# Nanobody substitutions against a DUF1844 domain-containing protein

Target, a DUF1844 domain-containing protein from Desulfovibrionaceae: MQQPHDTPSSTGNTKDCDCGSGLHDNGGQCLPEVNLSHFVLSLGMTAMFHLGEMPDPQTGSVITDLGLAKHTIDTLSMLKEKTEGNRTPEETKQLENLLFELRMLYVKKSN

Starting nanobody (VHH), numbered sequentially along its chain: EVQLVESGGGLVQAGGSLRLSCVASGIAIGGSFLAWYRQPPGNERDWVATIFLSITELADSVKGRFTVSRDNAKNTLYLQMNSLEPEDTATYYCWDPLREIWGQGTLVTVSS

Folding the sequences together gives this model.
């Protein structure tokens, strides 16, 4: 897909979008940059709401579901394995810190 | 021992801005899940924001007006509050869910 972001013809369509990459979609929706760090950190936040530490962004309800929390943590573990040898040092540190914190919180919530 | 200490609250006119601080001791803030909550007078504590590493989530009611950041060198979490409304009047707390530690809170009053 083409990049309309810096096309001269799009200069008149440029706006102070709340974010970046998605500014050319149907509705000016602002979307986060796609990279490994943002994806795994988003999954970390998903685990946090399944652990009951924040409301579900879709429903506004605080619901603890340890099965879904574990599933999300296992998904992060799978991603760590599948990306072995193909991460920056910063991405590796982020994944390791994220998994440590989530696993500890999961154990705490399970007892 | 882990402690969280909030500051920066005060009286502000509607439309104004404040920046709250939460200074942590006993933990390295850059590796922890931390959250901001607020308790309006006579009401329950409501979730405002969560931060972990480089990612944040904000409650819908404050998106576009509030931002969360941290300064690892000062071990401090910030809540930047812009375009304040009277409904934002509350005591604001920082929260560490793993260690179950609340700060003492800092009062924000937004007047018309």
């Amino acid at each position: 897909m083409q990049q309309p972001h810096d096309t001269p013809s799009s200069t008149g369509n440029t706006k102070d979008c709340d974010c970046g990459s998605g500014l050319h979609d149907n509705g000016g929706q602002c979307l986060p940059e796609v990279n490994l760090s943002h994806f795994v950190l988003s999954l970390g936040m998903t685990a946090m709401f399944h652990l009951g530490e924040m409301p579900d962004p879709q429903t506004g309800s605080v619901i603890t579901d340890l099965g879904l929390a574990k599933h999300t943590i296992d998904t992060l573990s799978m991603l760590k394995e599948k990306t072995e040898g193909n991460r920056t040092p910063e991405e590796t540190k982020q994944l390791e810190n994220l998994l440590f914190e989530l696993r500890m919180l999961y154990v705490k919530k399970s007892n | 021992e882990v402690q969280l200490v909030e500051s920066g609250g005060g009286l502000v006119q509607a439309g104004g801005s404040l920046r709250l601080s939460c200074v942590a001791s006993g933990i390295a803030i850059g590796g922890s899940f931390l959250a901001w909550y607020r308790q309006p007078p006579g009401n329950e504590r409501d979730w405002v924001a969560t931060i972990f590493l480089s990612i944040t989530e904000l409650a819908d009611s404050v998106k576009g007006r509030f931002t969360v950041s941290r300064d690892n060198a000062k071990n401090t979490l910030y809540l930047q509050m812009n375009s304040l409304e009277p409904e934002d009047t509350a005591t604001y707390y920082c929260w560490d869910p793993l260690r179950e530690i609340w700060g003492q809170g800092t009062l924000v009053t937004v007047s018309s």

Every structure and binding outcome here comes from prediction, not measurement.

## The CDRs along the target's helices

The first step is F33W in the binder's CDR1, and predicted binding is reduced. F33 rests against target M48, L98, E101 and L102, a largely nonpolar helical surface. The larger indole may fit it poorly, but the variant cannot be placed reliably on the target. The starting design remains the current lead.

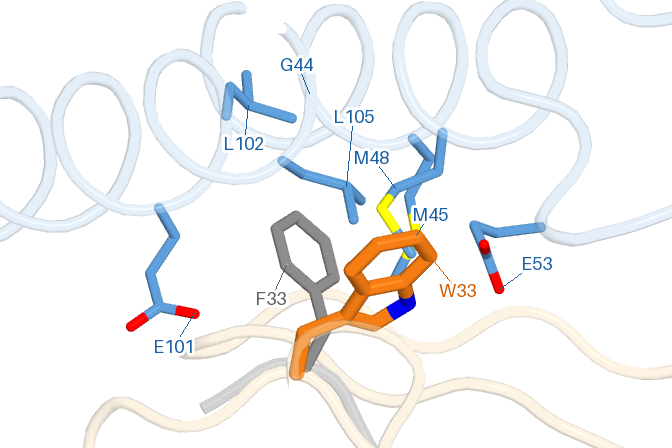
F33W overlaid on the earlier pose near target M48, E101 and L102, with the old side chain gray, the new one orange and target residues blue. Here and below, any dashes link polar atoms that lie close in one sampled model; the text counts only contacts that most of the models share.

E100I, in CDR3, is predicted to be damaging. Binder E100 lies against target K108 and forms a salt bridge with it. The variant has no dependable pose, but isoleucine cannot pair with a charge, which is a plausible cause.

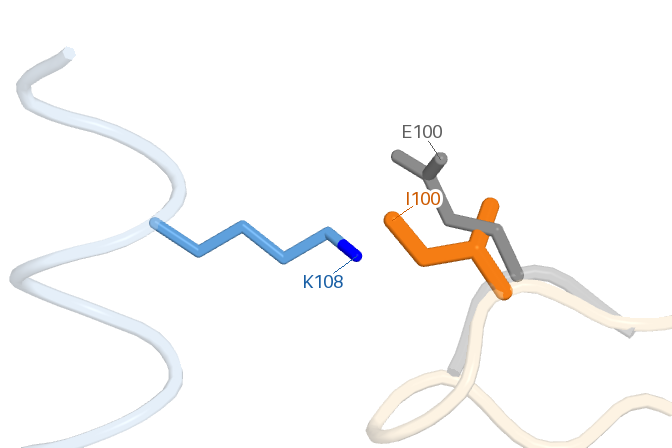
E100I overlaid on the earlier pose beside target K108.

With T50R in CDR2, predicted binding is reduced. The small threonine sits against target M45, where a long, charged arginine may be hard to accommodate. The variant's placement is too uncertain to confirm this.

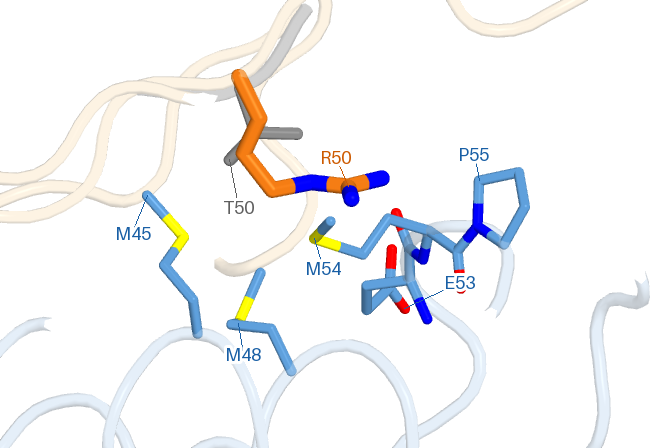
T50R overlaid on the earlier pose near target M45, M48 and M54.

F33L is predicted to be damaging. Leucine is still hydrophobic, but lacks the flat ring that spans target M48, L98, E101 and L102. No trustworthy pose emerges, though this result and F33W together suggest that side-chain shape matters here.

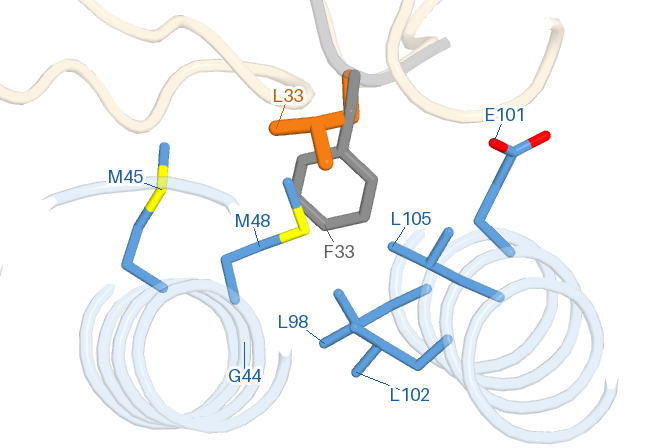
F33L overlaid on the earlier pose among target M48, L98, E101 and L102.

The CDR2 substitution I51T reduces predicted binding. Binder I51 only grazes target M45, and the variant's position on the target is unresolved, so the contacts do not explain the loss.

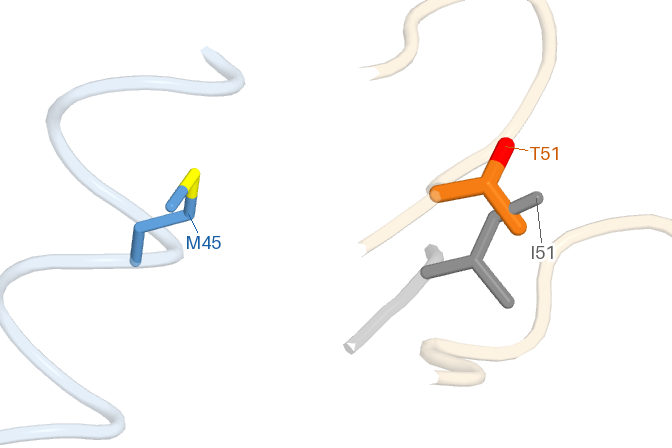
I51T beside target M45.

Combining F33L with I55E in CDR2 is predicted to be damaging. Besides removing the phenyl ring, this puts a charge where binder I55 meets the nonpolar target residues L41 and M45. The complex is not modelled with confidence. Since F33L alone reduces predicted binding, I55E cannot be singled out.

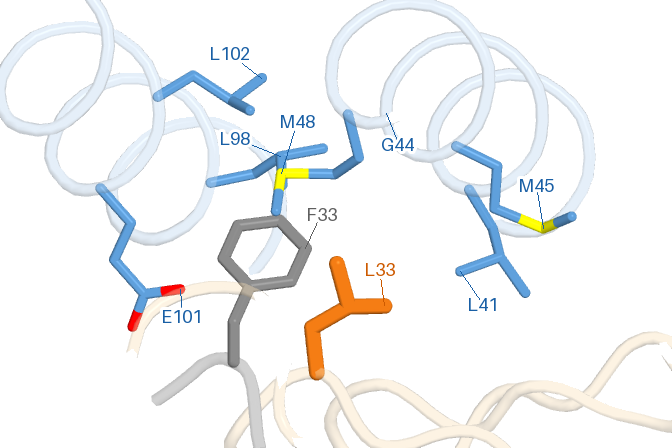
F33L, from the paired substitution, near target M48, L98, E101 and L102.

Predicted binding is reduced by F52P in CDR2. Binder F52 lies across target L41, N97, L98 and E101. Proline removes that aromatic surface and constrains the backbone. Either could matter, but there is no reliable pose to inspect. The starting design is still the current lead.

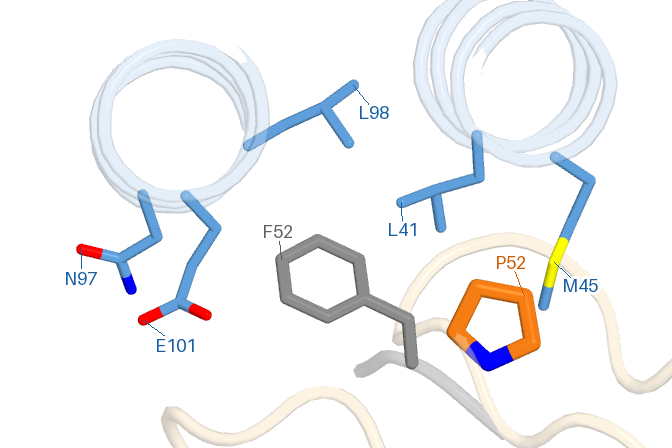
F52P overlaid on the earlier pose near target L41, N97, L98 and E101.

## CDR2 beside target L41, M45 and Q94

The next step is S54E, and predicted binding is greatly improved. Serine lightly brushes target L41 and Q94, while glutamate brushes only L41. Elsewhere, binder F33 gains contact with target M45, and binder Y37 loses its hydrogen bond to the backbone of target E53. The glutamate's own contacts do not explain so large a gain, although the binder may settle a little differently. S54E is carried forward.

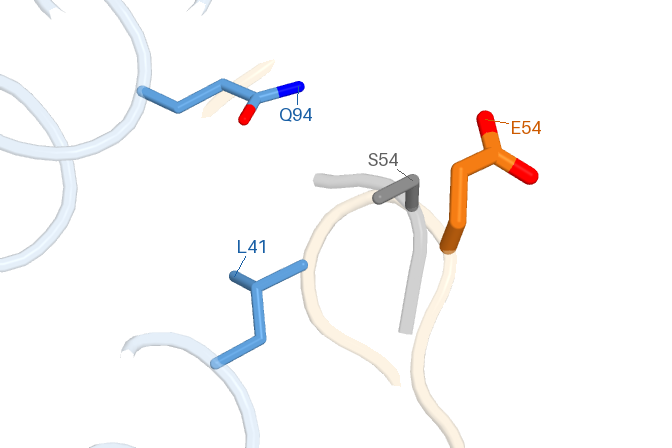
S54E near target L41 and Q94.

Adding I55F and T56Y together is predicted to be strongly advantageous. Binder F55 covers target L41, S42 and M45, as isoleucine does before it. Binder Y56 keeps the threonine's faint contact with target M45 and also grazes H5. The rings may offer more packing surface, but the contacts change little and neither substitution can be credited alone. Both join the current lead.

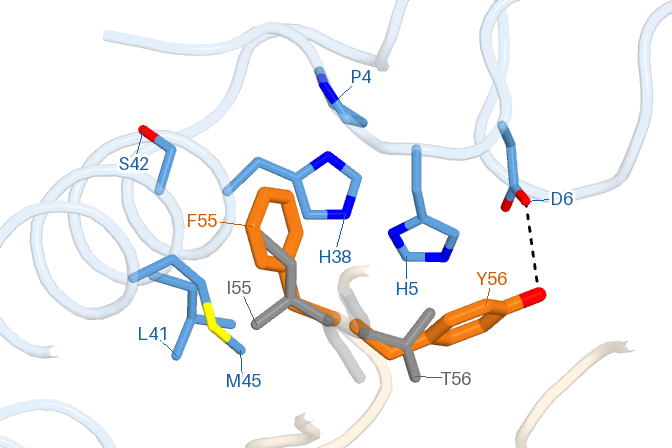
I55F and T56Y near target H5, L41, S42 and M45.

L53D improves predicted binding. Leucine leans against target L41 and Q94, whereas aspartate gives up that packing and hydrogen-bonds to Q94. A carboxylate is a good partner for a glutamine amide, so this spot may suit a polar group better than a hydrocarbon. The current lead now carries S54E, I55F, T56Y and L53D.

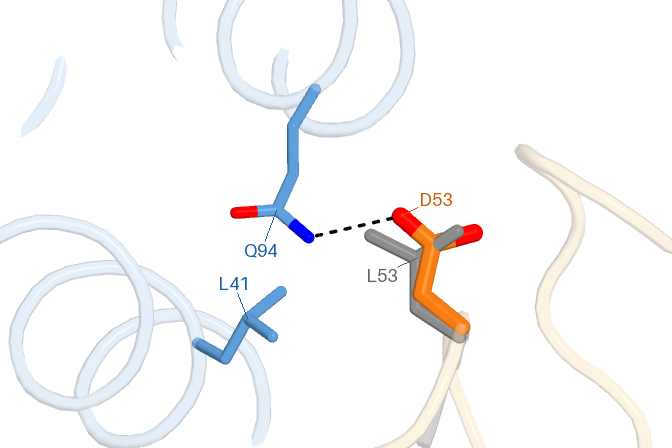
L53D beside target L41 and Q94.

Y56V leaves predicted binding essentially unchanged. The tyrosine only skims target M45, and valine makes no persistent contact, while binder E54 settles against target L41. The ring at position 56 seems to contribute little. The current lead keeps Y56.

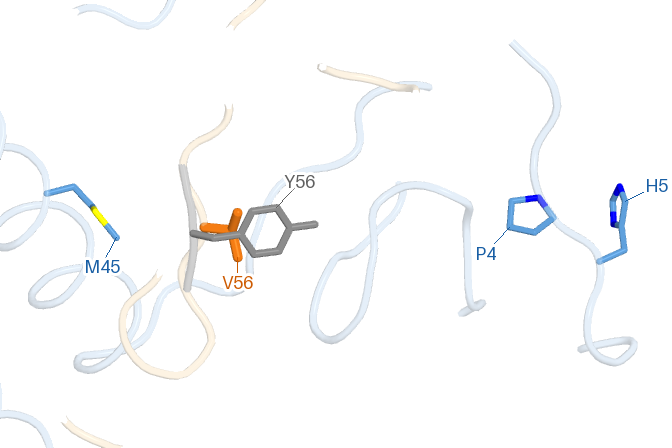
Y56V near target P4, H5 and M45.

## CDR1 and CDR2 between target E101 and H38

In CDR1, S32R is predicted to be tolerated. Serine hardly reaches target E101, and the longer arginine lies against it. Despite the opposite charges, this contact brings no clear benefit, and the substitution is not kept.

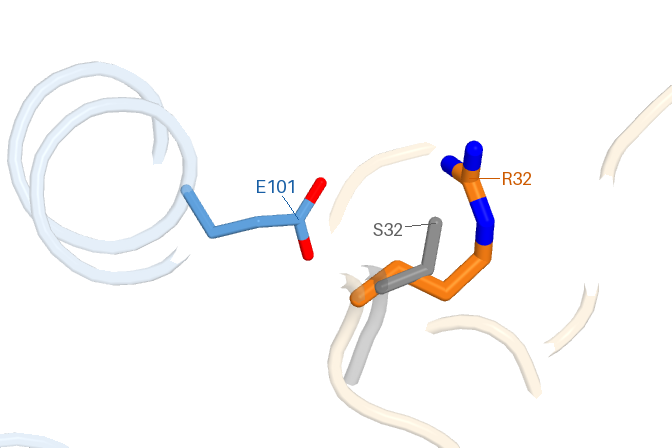
S32R beside target E101.

When S32R is paired with F52A, predicted binding is sharply reduced. Binder R32 forms a salt bridge with target E101, but A52 retains only L41 from the phenylalanine's contacts with target L41, N97 and L98. The binder also shifts. Its F33 loses packing against target E101 and L102, along with a backbone hydrogen bond to E101. Binder F33 and D53 now meet target L41, and binder E54 hydrogen-bonds to target H38. Because S32R alone is tolerated, removal of the F52 ring is the likely cause. Neither substitution is kept.

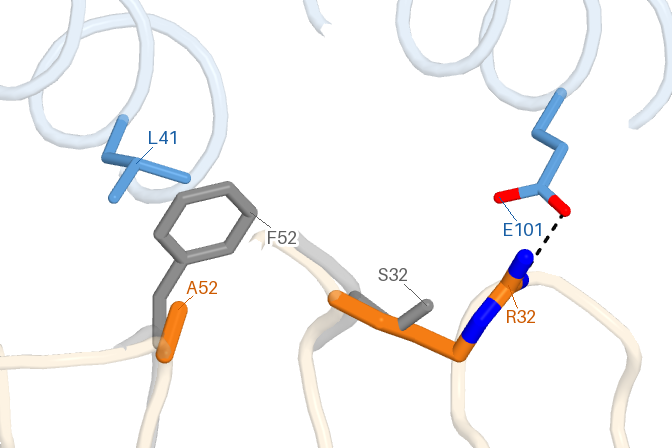
F52A and S32R near target L41 and E101, with the old binder overlaid on the new pose.

Predicted binding is about the same with Y56D. Aspartate, like tyrosine, makes only glancing contact with target M45, and binder E54 again rests on target L41. Accepting aromatic, branched and acidic side chains is consistent with a peripheral position. The current lead stays as it is.

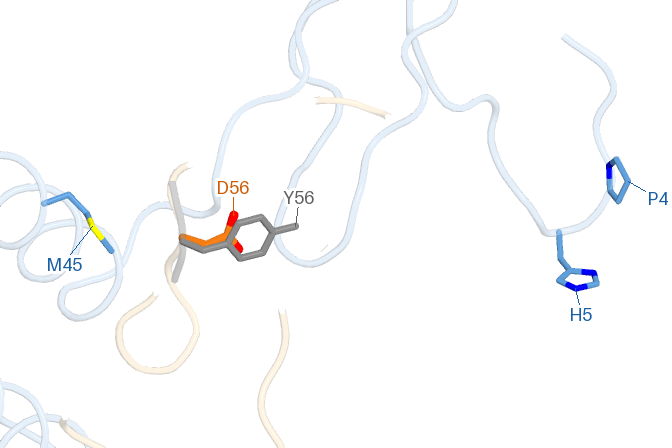
Y56D near target P4, H5 and M45.

F55E is predicted to be tolerated. In the current lead, F55 covers target H38, L41, S42 and M45. Glutamate keeps the L41 and M45 contacts and hydrogen-bonds to H38, while binder E54 gains packing against target L41. These gains may offset the missing ring, but F55 is retained.

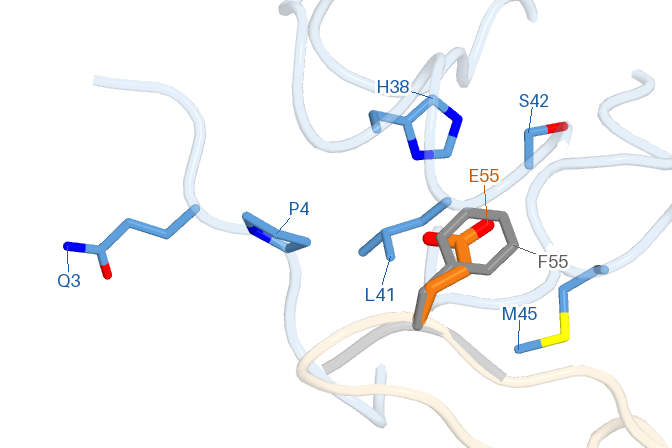
F55E among target H38, L41, S42 and M45.

## The loops facing target Q94, K108, L41 and M48

D53L together with E100Q is predicted to be severely damaging. Restoring leucine in CDR2 trades the hydrogen bond to target Q94 for packing against L41 and Q94. In CDR3, neutral Q100 loses the salt bridge to target K108 and has no lasting contact. Binder L98 also loses its backbone hydrogen bond to that lysine and simply rests against it. The earlier L53D and E100I results suggest that both substitutions contribute, though their shares are unknown. Neither is kept.

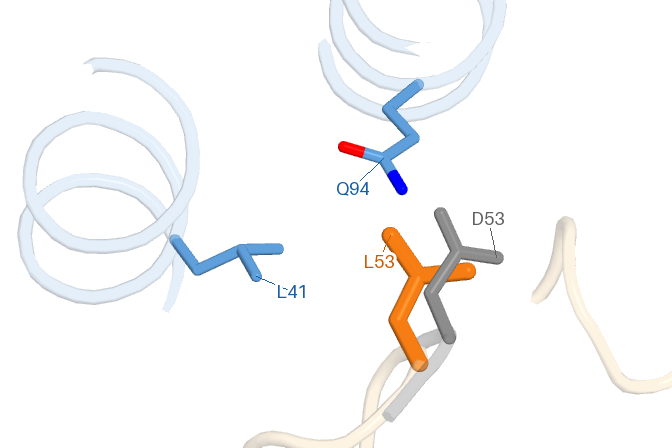
D53L, from the paired substitution, beside target L41 and Q94.

With F55N, predicted binding is effectively unchanged. Asparagine gives up the ring's contacts with target H38, S42 and M45, but stays against L41 and hydrogen-bonds to its backbone. Binder E54 also gains packing against target L41. As with glutamate, a polar contact may stand in for lost surface. The current lead keeps F55.

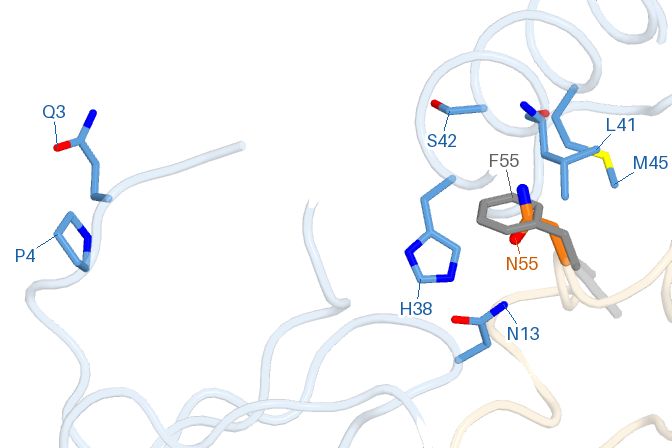
F55N among target H38, L41, S42 and M45.

F33L, now made in the current lead, reduces predicted binding. Leucine keeps the contacts with target M48, L98, E101 and L102 and the backbone hydrogen bond to E101, but no longer reaches M45. Binder P97 also loses contact with target M48. New hydrogen bonds from binder Y37 to the backbone of target E53, and from binder W95 to the same residue, apparently do not compensate. Phenylalanine seems to fit this surface better, and it stays.

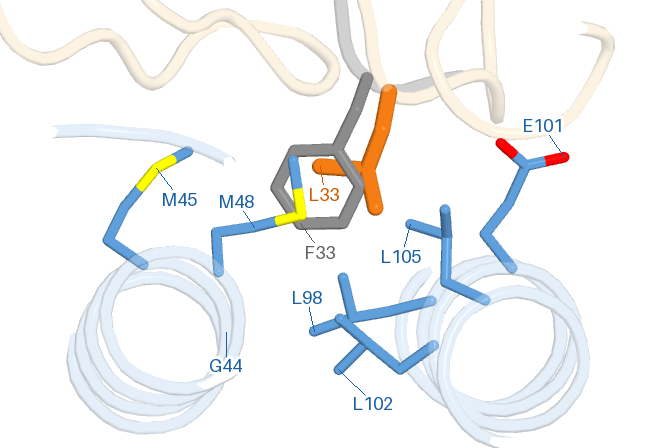
F33L among target M45, M48, L98, E101 and L102.

## The whole interface

The best design overall carries L53D, S54E, I55F and T56Y, all in CDR2. Its predicted binding is greatly improved over the start, and its interface is modelled with confidence.

Final nanobody: EVQLVESGGGLVQAGGSLRLSCVASGIAIGGSFLAWYRQPPGNERDWVATIFDEFYELADSVKGRFTVSRDNAKNTLYLQMNSLEPEDTATYYCWDPLREIWGQGTLVTVSS

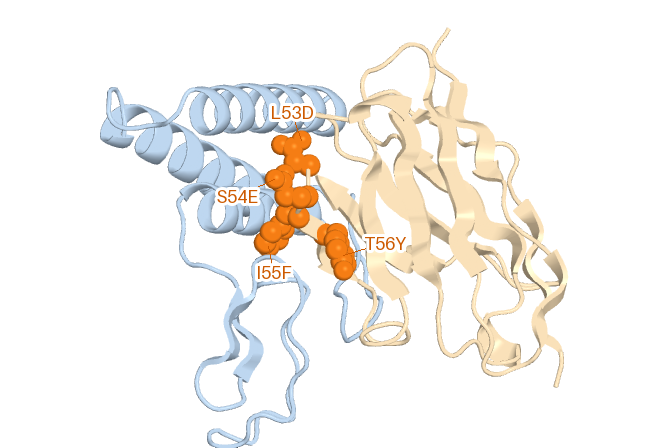
The final complex, with the target pale blue, the binder pale orange and side chains that differ from the start as orange spheres.

The predictions favor an aromatic center flanked by acidic residues. Binder F33 fits the surface around target M45, M48, L98 and L102, while binder F52 spans target L41, N97 and L98. On the flanks, aspartate at binder position 53 hydrogen-bonds to target Q94, and glutamate at binder position 100 pairs with target K108. Glutamate is also strongly preferred to serine at binder position 54, for reasons its contacts leave unclear.

Other modelled contacts are untested by substitution. Binder L98 lies against target E101, M104 and L105, and binder R99 forms a salt bridge with target E101. The binder's framework residues W47 and D60 meet the target loop running from M54 to Q58.

There is more freedom at binder positions 32 and 56, which sit at the margin, and at 55, which accepts either a ring or a hydrogen-bonding side chain that stays against target L41. The predictions disfavor tryptophan or leucine at binder position 33, loss of the ring at 52, loss of the charge at 100, arginine at 50, threonine at 51 and a return to leucine at 53.